# Antibody Fv design against the ribonuclease P protein component

The site on the ribonuclease P protein component from Alphaproteobacteria posed a problem of mixed chemistry. Lysines and arginines lay among small polar residues and hydrophobic side chains, and an antibody covering them had to make up for the water it displaced from each polar group. All structures and changes in binding described here came from computation, not experiment.

Target sequence: MEVLISPLRKRSQFLRIAQKGRKFSSAGLILQMHKLDEVTDAKIQGGKRIIEVGYTASQKVGSAIYRNKAKRRLRSIAMKVLLKHAKWGHEYVLIARRSTNGVDFNSLTRELEHCLKKLNVYRK

Starting Fv: VH: EVQLVQSGGGLVQPGRSLRLSCTASGFTLSNTGFSWVRQAPGKGLEWVGFIRHGDPKNTTEYAASVKGRFTISRDDSKSIAYLQMNSLKTEDTAVYYCTRTPGSFEYWGQGTLVTVSS VL: DVVMTQSPLSLPVTPGEPASISCRSSQSLVNFYGINDLDWYLQKPGQSPQLLIYLASFRSSGVPDRFSGSGSGTDFTLKISRVEAEDVGVYYCMQSSIDDKETFGPGTKVDIK

Structure prediction before any mutation:
Amino acid sequence: MEVLISPLRKRSQFLRIAQKGRKFSSAGLILQMHKLDEVTDAKIQGGKRIIEVGYTASQKVGSAIYRNKAKRRLRSIAMKVLLKHAKWGHEYVLIARRSTNGVDFNSLTRELEHCLKKLNVYRK
Amino acid sequence: EVQLVQSGGGLVQPGRSLRLSCTASGFTLSNTGFSWVRQAPGKGLEWVGFIRHGDPKNTTEYAASVKGRFTISRDDSKSIAYLQMNSLKTEDTAVYYCTRTPGSFEYWGQGTLVTVSS
Amino acid sequence: DVVMTQSPLSLPVTPGEPASISCRSSQSLVNFYGINDLDWYLQKPGQSPQLLIYLASFRSSGVPDRFSGSGSGTDFTLKISRVEAEDVGVYYCMQSSIDDKETFGPGTKVDIK
């Protein structure tokens, strides 16, 4: 079954994940996740399983230019890592930290994989 | 194991200069920031400044009370951060802590006393 | 500039009882998606400070679960569900701003009654 990454759309989803989910912090990012209720919350569109992913930043990252850059970097590693390795049936949020813009792409990728493993949502 | 070991404190007269060092070990990534936080005797914590490791460059920021007098630098090949303190005033008397800051002030050194007195 | 306040400034406690410390910021620290740039630190007597809570509610590694943080925007609370003797010290909240500046609160001294 084909899997797609889609952006989280609603503020209420971010707040639910922050309030009720689990999280793990690495040097360059924080991963939050929340397990969806059974199939009633299943995200299927056009016969494809959807994993929703949100992106935000701590104000410690800096100005809007730096925060937007950090979020773009997190989106790129999410497309690389979460598509292949994230368990579906969960929602995810990636949070940029002060160091996010200073971590090279390959290191951020490895950090995200590590976060998935620590939260027991690593697929494969 | 993560460690921050500080050196370079002491007694100096007003108007003089002093350089503090902070050596990091046990970190797997050289790409985290350093900050300096000070505490005057009997007082609370006061942020002094930080240096990022990042893109674009290792940018710095300082508290207004020290801007123009203090300079933070780093040598990533040696895993050392420096605090250069010029034109010292008696108000700068404090214990100076270095921190390593991937996000917040997660790692702290042991503190170094700087006394600025005639 | 952001002004941080804490209440109370001095908090005598009895071991085994709960304790609560308030922190207020002159500017909102929450973003649209619920991320609050507010930290809590503990400085035990004779020691360097240590991070307890970051982003208002995330416990740092190794921090016991009797510590919890809550609040959003301008009002934040640190709670200790059951105070232990090792919890004595000065508790500081700290904010980060968009201008890359940090501000500590004045501190709350927690001591045994």
């Amino acid at each position: 079954m084909e899997v797609l990454i889609s952006p989280l759309r609603k503020r209420s989803q971010f707040l639910r994940i922050a309030q009720k989910g689990r999280k793990f912090s690495s040097a360059g990012l924080i991963l939050q996740m929340h397990k969806l209720d059974e199939v009633t919350d299943a995200k299927i569109q056009g016969g494809k399983r959807i994993i929703e992913v949100g992106y935000t930043a701590s104000q410690k990252v800096g100005s809007a230019i730096y925060r937007n850059k950090a979020k773009r970097r997190l989106r790129s590693i999410a497309m690389k890592v979460l598509l292949k390795h994230a368990k579906w049936g969960h929602e995810y949020v990636l949070i940029a930290r002060r160091s996010t813009n200073g971590v090279d792409f390959n290191s951020l990728t490895r950090e995200l994989e590590h976060c998935l493993k620590k939260l027991n949502v690593y697929r494969k | 194991e993560v460690q921050l070991v500080q050196s370079g404190g002491g007694l100096v007269q007003p108007g003089r200069s002093l350089r503090l060092s902070c050596t990091a070990s046990g970190f797997t990534l050289s790409n985290t920031g350093f900050s300096w936080v000070r505490q005057a005797p009997g007082k609370g914590l006061e942020w002094v400044g930080f240096i990022r490791h990042g893109d674009p460059k290792n940018t710095t920021e300082y508290a207004a009370s020290v801007k123009g007098r203090f300079t933070i630098s780093r040598d990533d090949s040696k895993s050392i951060a420096y605090l250069q303190m010029n034109s010292l005033k008696t108000e700068d008397t404090a214990v100076y802590y270095c921190t390593r800051t991937p996000g917040s002030f997660e790692y702290w050194g042991q503190g170094t006393l700087v006394t600025v007195s005639s | 500039d952001v002004v941080m306040t804490q209440s109370p400034l001095s908090l005598p406690v009895t071991p085994g009882e709960p304790a609560s410390i308030s922190c207020r910021s002159s500017q909102s620290l929450v973003n649209f998606y619920g991320i609050n740039d507010l930290d809590w630190y503990l400085q035990k007597p004779g020691q360097s400070p240590q991070l307890l809570i970051y982003l208002a509610s995330f416990r740092s590694s190794g921090v016991p679960d009797r510590f919890s943080g809550s609040g959003s925007g301008t009002d934040f609370t640190l709670k200790i569900s059951r105070v232990e003797a090792e919890d004595v010290g000065v508790y500081y909240c700290m904010q980060s701003s968009i201008d890359d500046k940090e501000t500590f609160g004045p501190g709350t001294k927690v001591d045994i009654k």

Binder residues are labelled heavy or light and numbered sequentially along each chain, without an antibody numbering scheme. Residues with no chain label belong to the target. Each trial was made on the current lead, the best design up to that point.

Trial 1. Heavy N31→I with light D37→N sent predicted binding sharply down. Heavy N31 had rested against V103, while light D37, in CDR-L1, had formed a salt bridge with K60 and hydrogen bonds to S58 and the Q59 backbone. Asparagine can hydrogen bond but lacks the charge, which may have mattered. The variant had no reliable pose, however, and neither replacement could be blamed alone.

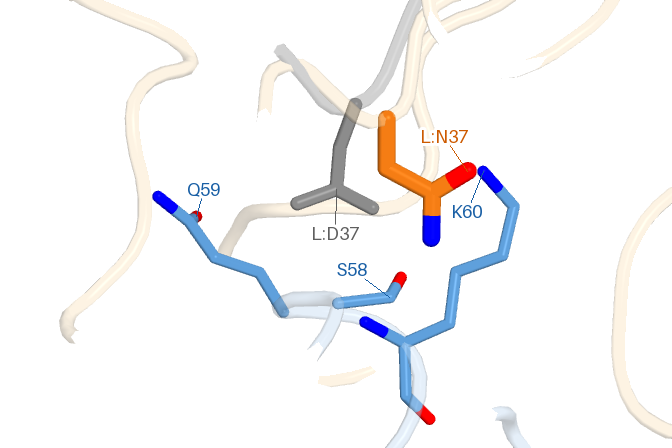
Light D37→N is overlaid on the earlier pose near target S58, Q59 and K60, with the old side chain gray, the new one orange and target residues blue. In every panel, a dashed line is a polar contact in that particular model; some don't hold up in repeat predictions, and the text doesn't count them.

Trial 2. Binding was computed for heavy S104→D with light I35→P, which hurt it badly. Heavy S104 had only grazed K60 and R97, whereas light I35 had packed against T56 and I95. The new contacts could not be established. Proline may have removed that packing or distorted CDR-L1, and adding an acid near two basic residues did not rescue the pair.

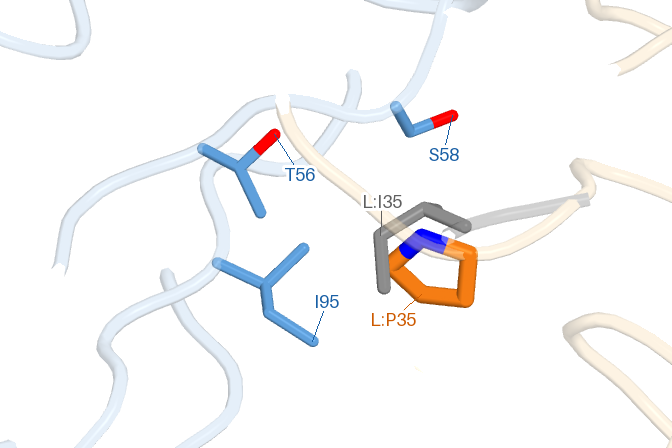
Light I35→P is overlaid on the earlier pose beside target T56, S58 and I95.

Trial 3. With heavy G33→R and light L55→M, the Fv was expected to bind far worse. Both original residues had made marginal contact, heavy G33 with S99 and light L55 with I30 and S58. Those contacts did not explain so large a loss, and the variant could not be placed with confidence. Arginine may have been too bulky for a glycine position.

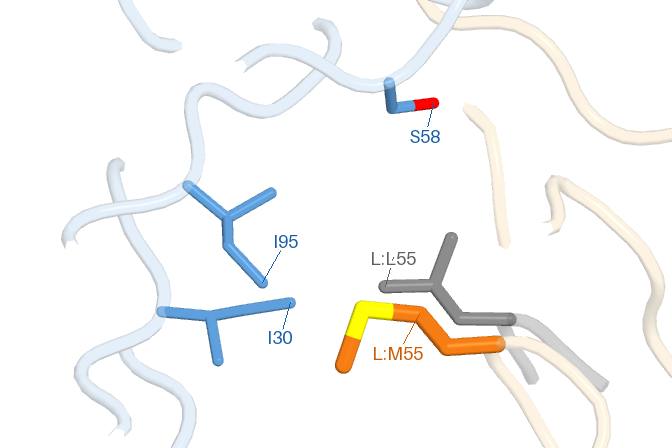
Light L55→M is superimposed on the earlier pose with target I30, S58 and I95.

Trial 4. For light G34→R with light S96→D, the prediction in brief was much worse. Light G34 had brushed L15, and light S96 had lain against K60 and hydrogen bonded to it. No dependable pose emerged. Aspartate beside lysine looks attractive, but light D37 and light D39 already paired with K60, so another acid may have crowded the site. The arginine could equally have been responsible.

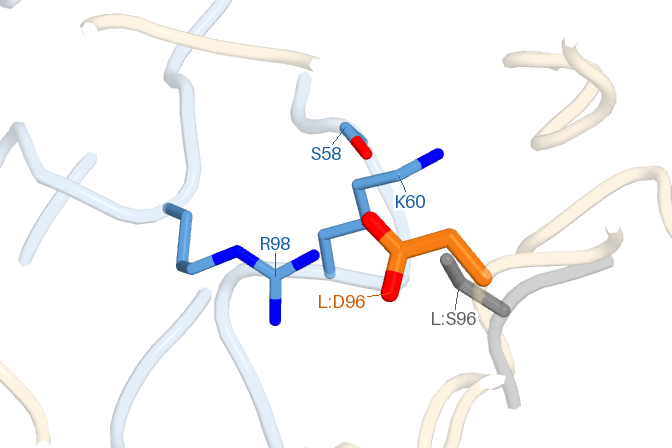
Light S96→D is overlaid on the earlier pose near target S58, K60 and R98.

Trial 5. The modelled effect of light F58→M with light S97→G, judged against the current lead, was an improvement. Light F58, in CDR-L2, had contacted K23 and Q32. Methionine kept K23 and exchanged Q32 for I30, plausibly a better partner for a flexible, nonpolar side chain. Light position 97 only skimmed Q59 before and after. Their contributions were not separated, and both replacements were carried forward.

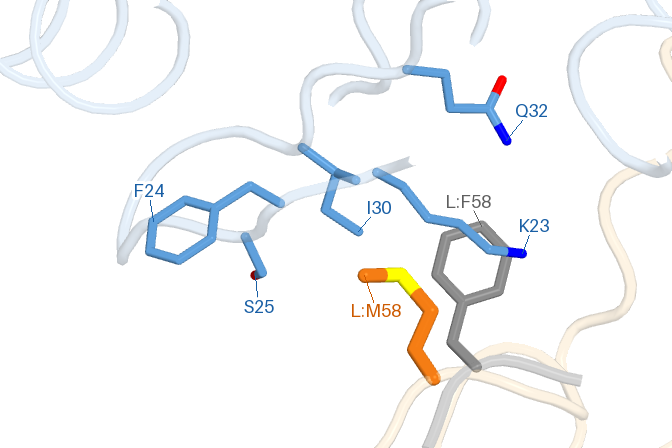
Light F58→M is shown with target K23, F24, S25, I30 and Q32.

Trial 6. As a variant of the current lead, light S96→Q with light D100→Y was predicted to be a far weaker binder. The serine had hydrogen bonded to K60, and light D100 had scarcely reached G62. The variant's placement was uncertain. Glutamine may have been too long for the serine's space, while tyrosine removed a negative charge near a basic surface.

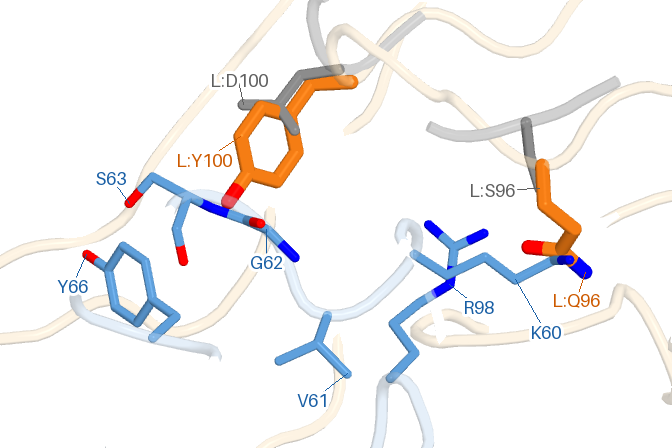
Light D100→Y and light S96→Q are overlaid on the earlier pose with target K60, V61, G62, S63, Y66 and R98.

Trial 7. With heavy F50→W and light D39→E, predicted binding fell steeply. In the current lead, heavy F50 had lightly touched R98 and light D39 had formed a salt bridge with K60. Both replacements preserved chemical class while adding size, which suggested limited room, although there was no trustworthy pose to confirm it.

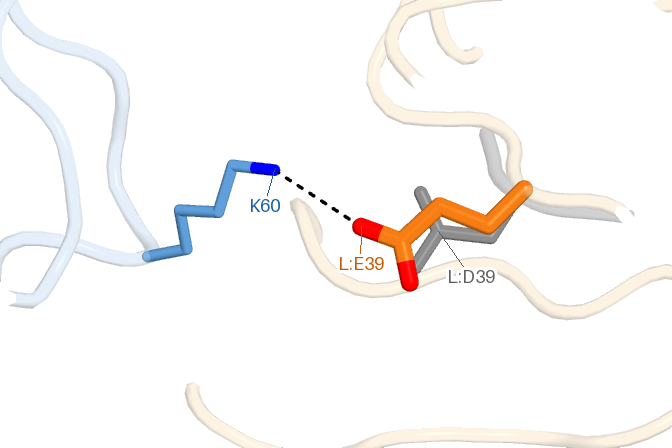
Light D39→E is shown with target K60.

Trial 8. Heavy S104→A with heavy F105→Y was evaluated and greatly harmed modelled binding. These CDR-H3 residues had made only glancing contacts, the serine with K60 and R97 and the phenylalanine with R98. The variant had no clear pose, and the old contacts did not account for the result.

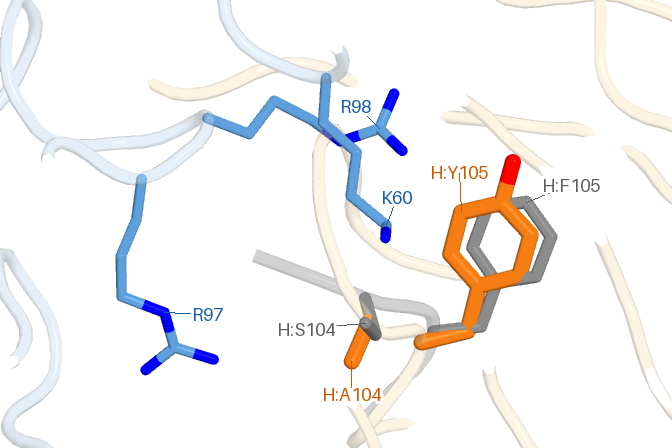
Heavy S104→A and heavy F105→Y are superimposed on the earlier pose near target K60, R97 and R98.

Trial 9. Once heavy L29→I and light S96→R were made, the Fv was predicted to bind much more weakly. Heavy L29 had packed against A27 and V103, and light S96 had hydrogen bonded to K60. The new contacts were unresolved, but arginine would have brought bulk and like charge toward that lysine. Acidic, neutral and basic replacements of light S96 had all accompanied large losses, consistent with a need for small size, though none was tested alone.

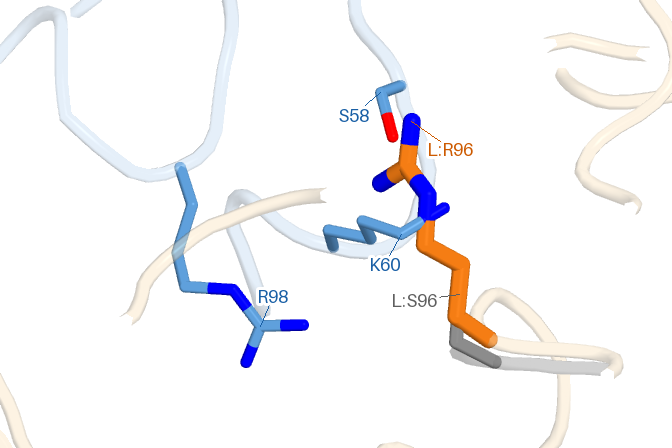
Light S96→R is overlaid on the earlier pose beside target S58, K60 and R98.

Trial 10. The computed verdict on heavy E106→I with light L29→V was far worse. Heavy E106 had formed a salt bridge with R97, while light L29 had hardly met Q59. Isoleucine cannot balance an arginine's charge, making the lost bridge a likely contributor, but the variant could not be positioned reliably.

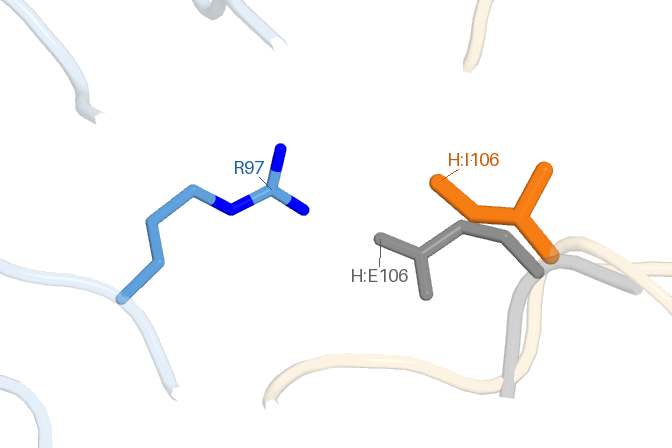
Heavy E106→I is overlaid on the earlier pose with target R97.

Trial 11. The effect of heavy G54→Y with light D37→T was a large reduction in predicted binding. Heavy G54 had made no persistent target contact, whereas light D37 had engaged S58, Q59 and K60. No convincing pose resulted. Threonine, like asparagine earlier, removed the carboxylate from that network, and tyrosine may have disturbed a CDR-H2 shape that depended on glycine.

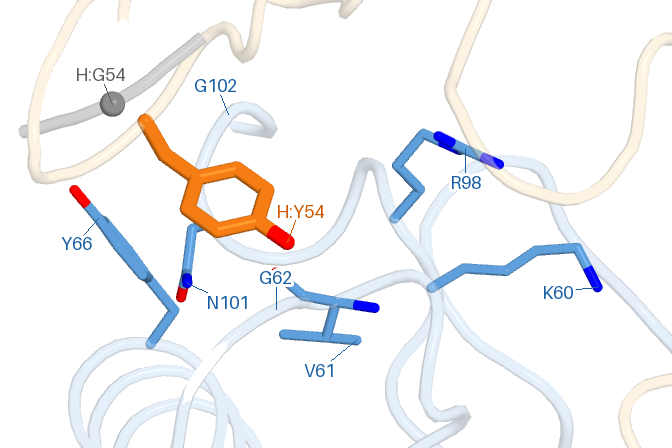
Heavy G54→Y is superimposed on the earlier pose among target K60, V61, G62, Y66, R98, N101 and G102.

Trial 12. The variant carrying heavy T101→D and light S57→D was modelled as a stronger binder. Heavy T101 had packed against R98; aspartate kept that contact and added salt bridges to K60 and R98. Light S57 had only brushed K23, and aspartate there formed a salt bridge with it. Elsewhere, heavy F50 settled against R98 and heavy D55 against Y66, although heavy R52 came near the like charge of R98. Light D37 lost its K60 bridge and Q59 packing, and heavy G103 lost its backbone hydrogen bond to R98. The new charge pairs probably outweighed these costs, and both replacements joined the current lead.

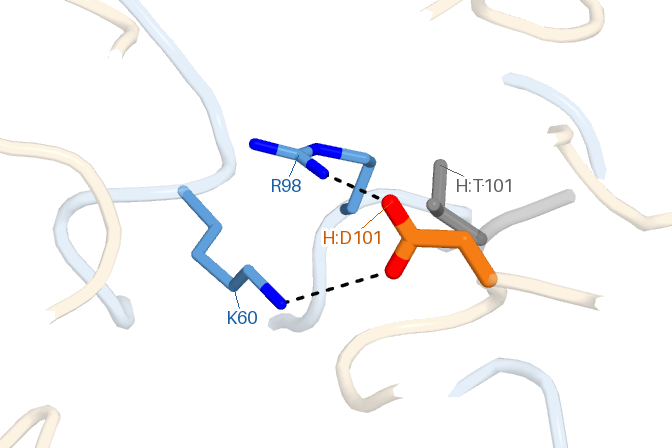
Heavy T101→D is shown with target K60 and R98.

Trial 13. On making heavy N31→F and heavy G103→M, computed binding dropped a long way. Heavy N31 had grazed S99 and G102, and phenylalanine packed against both as well as V103. Heavy G103 had made a backbone hydrogen bond to K60, whereas methionine lay against R97. Despite some gains nearby, the salt bridges from heavy D101 to K60 and heavy E106 to R97 disappeared, as did a backbone hydrogen bond between heavy P102 and R98. The added packing apparently could not repay these polar losses.

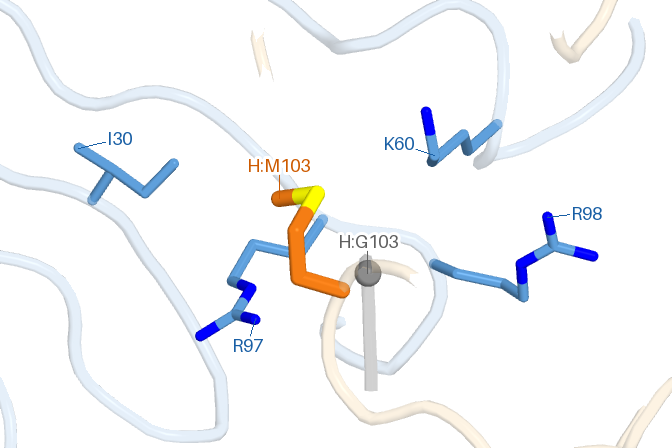
Heavy G103→M is shown with target I30, K60, R97 and R98.

Trial 14. Binding was modelled for heavy D55→T with heavy P56→N, which weakened it. Heavy D55 had contacted Y66, K69 and N101, forming a salt bridge with K69; threonine retained only N101. Asparagine kept the proline's contact with Y66. Heavy H53 gained contact with N101, but heavy R52 lost its hydrogen bond to the K60 backbone. Losing the K69 charge pair was a plausible cause.

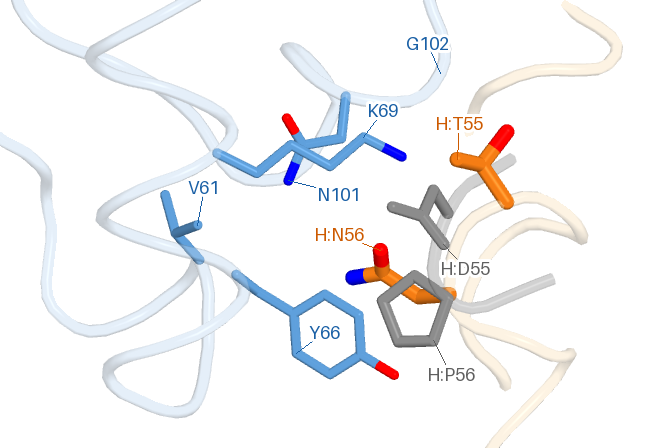
Heavy D55→T and heavy P56→N are shown with target V61, Y66, K69, N101 and G102.

Trial 15. Given heavy R100→L and heavy D101→Y, the Fv was expected to bind far less well. Heavy R100 had scarcely touched A27, while heavy D101 had bridged K60 and R98. The variant adopted a different pose in which both new residues merely skimmed Y66, suggesting that the aspartate had helped hold the Fv in place.

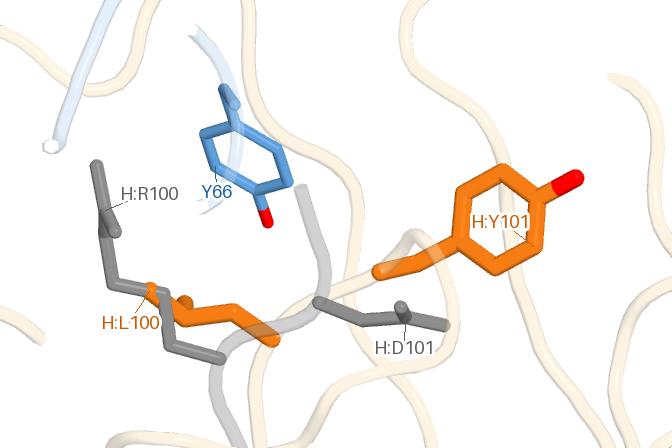
Heavy D101→Y and heavy R100→L are shown near target Y66, with the old binder laid onto the new pose.

Trial 16. Heavy D55→S with heavy D101→E was, in short, predicted to be much worse. The pose shifted. Serine kept none of heavy D55's steady contacts with Y66, K69 and N101, and glutamate only grazed Y66 instead of bridging K60 and R98. Heavy F50 also left R98, and heavy R52 lost its bond to the K60 backbone. Keeping the charge at heavy position 101 was not enough in this pair, though glutamate's extra length could not be separated from the loss of heavy D55.

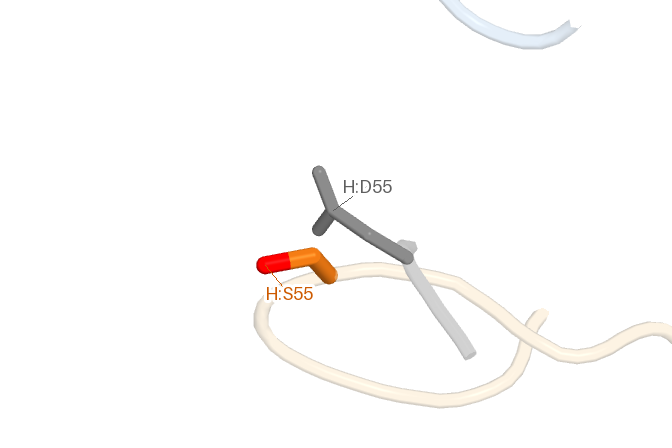
Heavy D55→S is shown with the old binder laid onto the new pose and no target residue close enough to draw.

The best design came from trial 12 and carried heavy T101→D, light S57→D, light F58→M and light S97→G. It was predicted to bind far better than the starting Fv, with a confidently modelled interface.

Final Fv: VH: EVQLVQSGGGLVQPGRSLRLSCTASGFTLSNTGFSWVRQAPGKGLEWVGFIRHGDPKNTTEYAASVKGRFTISRDDSKSIAYLQMNSLKTEDTAVYYCTRDPGSFEYWGQGTLVTVSS VL: DVVMTQSPLSLPVTPGEPASISCRSSQSLVNFYGINDLDWYLQKPGQSPQLLIYLADMRSSGVPDRFSGSGSGTDFTLKISRVEAEDVGVYYCMQSGIDDKETFGPGTKVDIK

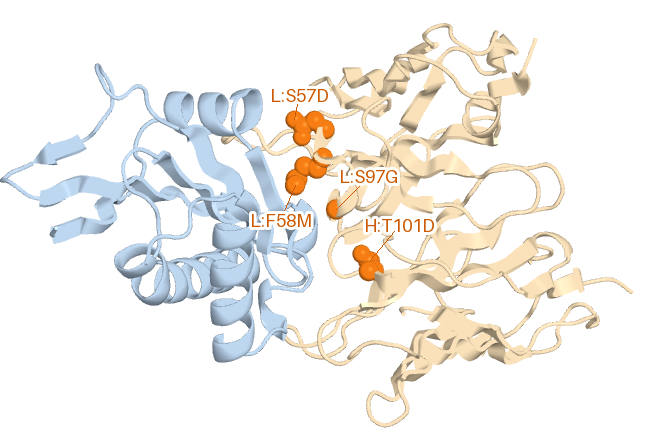
The whole final complex is shown with the target pale blue, the binder pale orange and the side chains that differ from the start as orange spheres.

The predictions favored carboxylates placed accurately against the target's basic residues: heavy D101 between K60 and R98, heavy E106 at R97, heavy D55 at K69, light E102 at R98 and light D57 at K23. Hydrogen bonds supported them, from light N31, light D37 and heavy R52 to the T56–V61 stretch, and from the heavy P102 backbone to R98 and S99. Aromatic or aliphatic side chains supplied the packing, with light Y33 at F14, light I35 at I95, and light L55 and light M58 at I30.

Because replacements came in pairs, the cautions for individual positions remained inferences. The predictions favored keeping light S96 and heavy G103 small, and retaining the short aspartates at light positions 37 and 39 and heavy position 101. They disfavored bulky replacements of loop glycines, proline at light position 35, trading salt bridges for packing, and adding an acid merely because a basic residue lay nearby.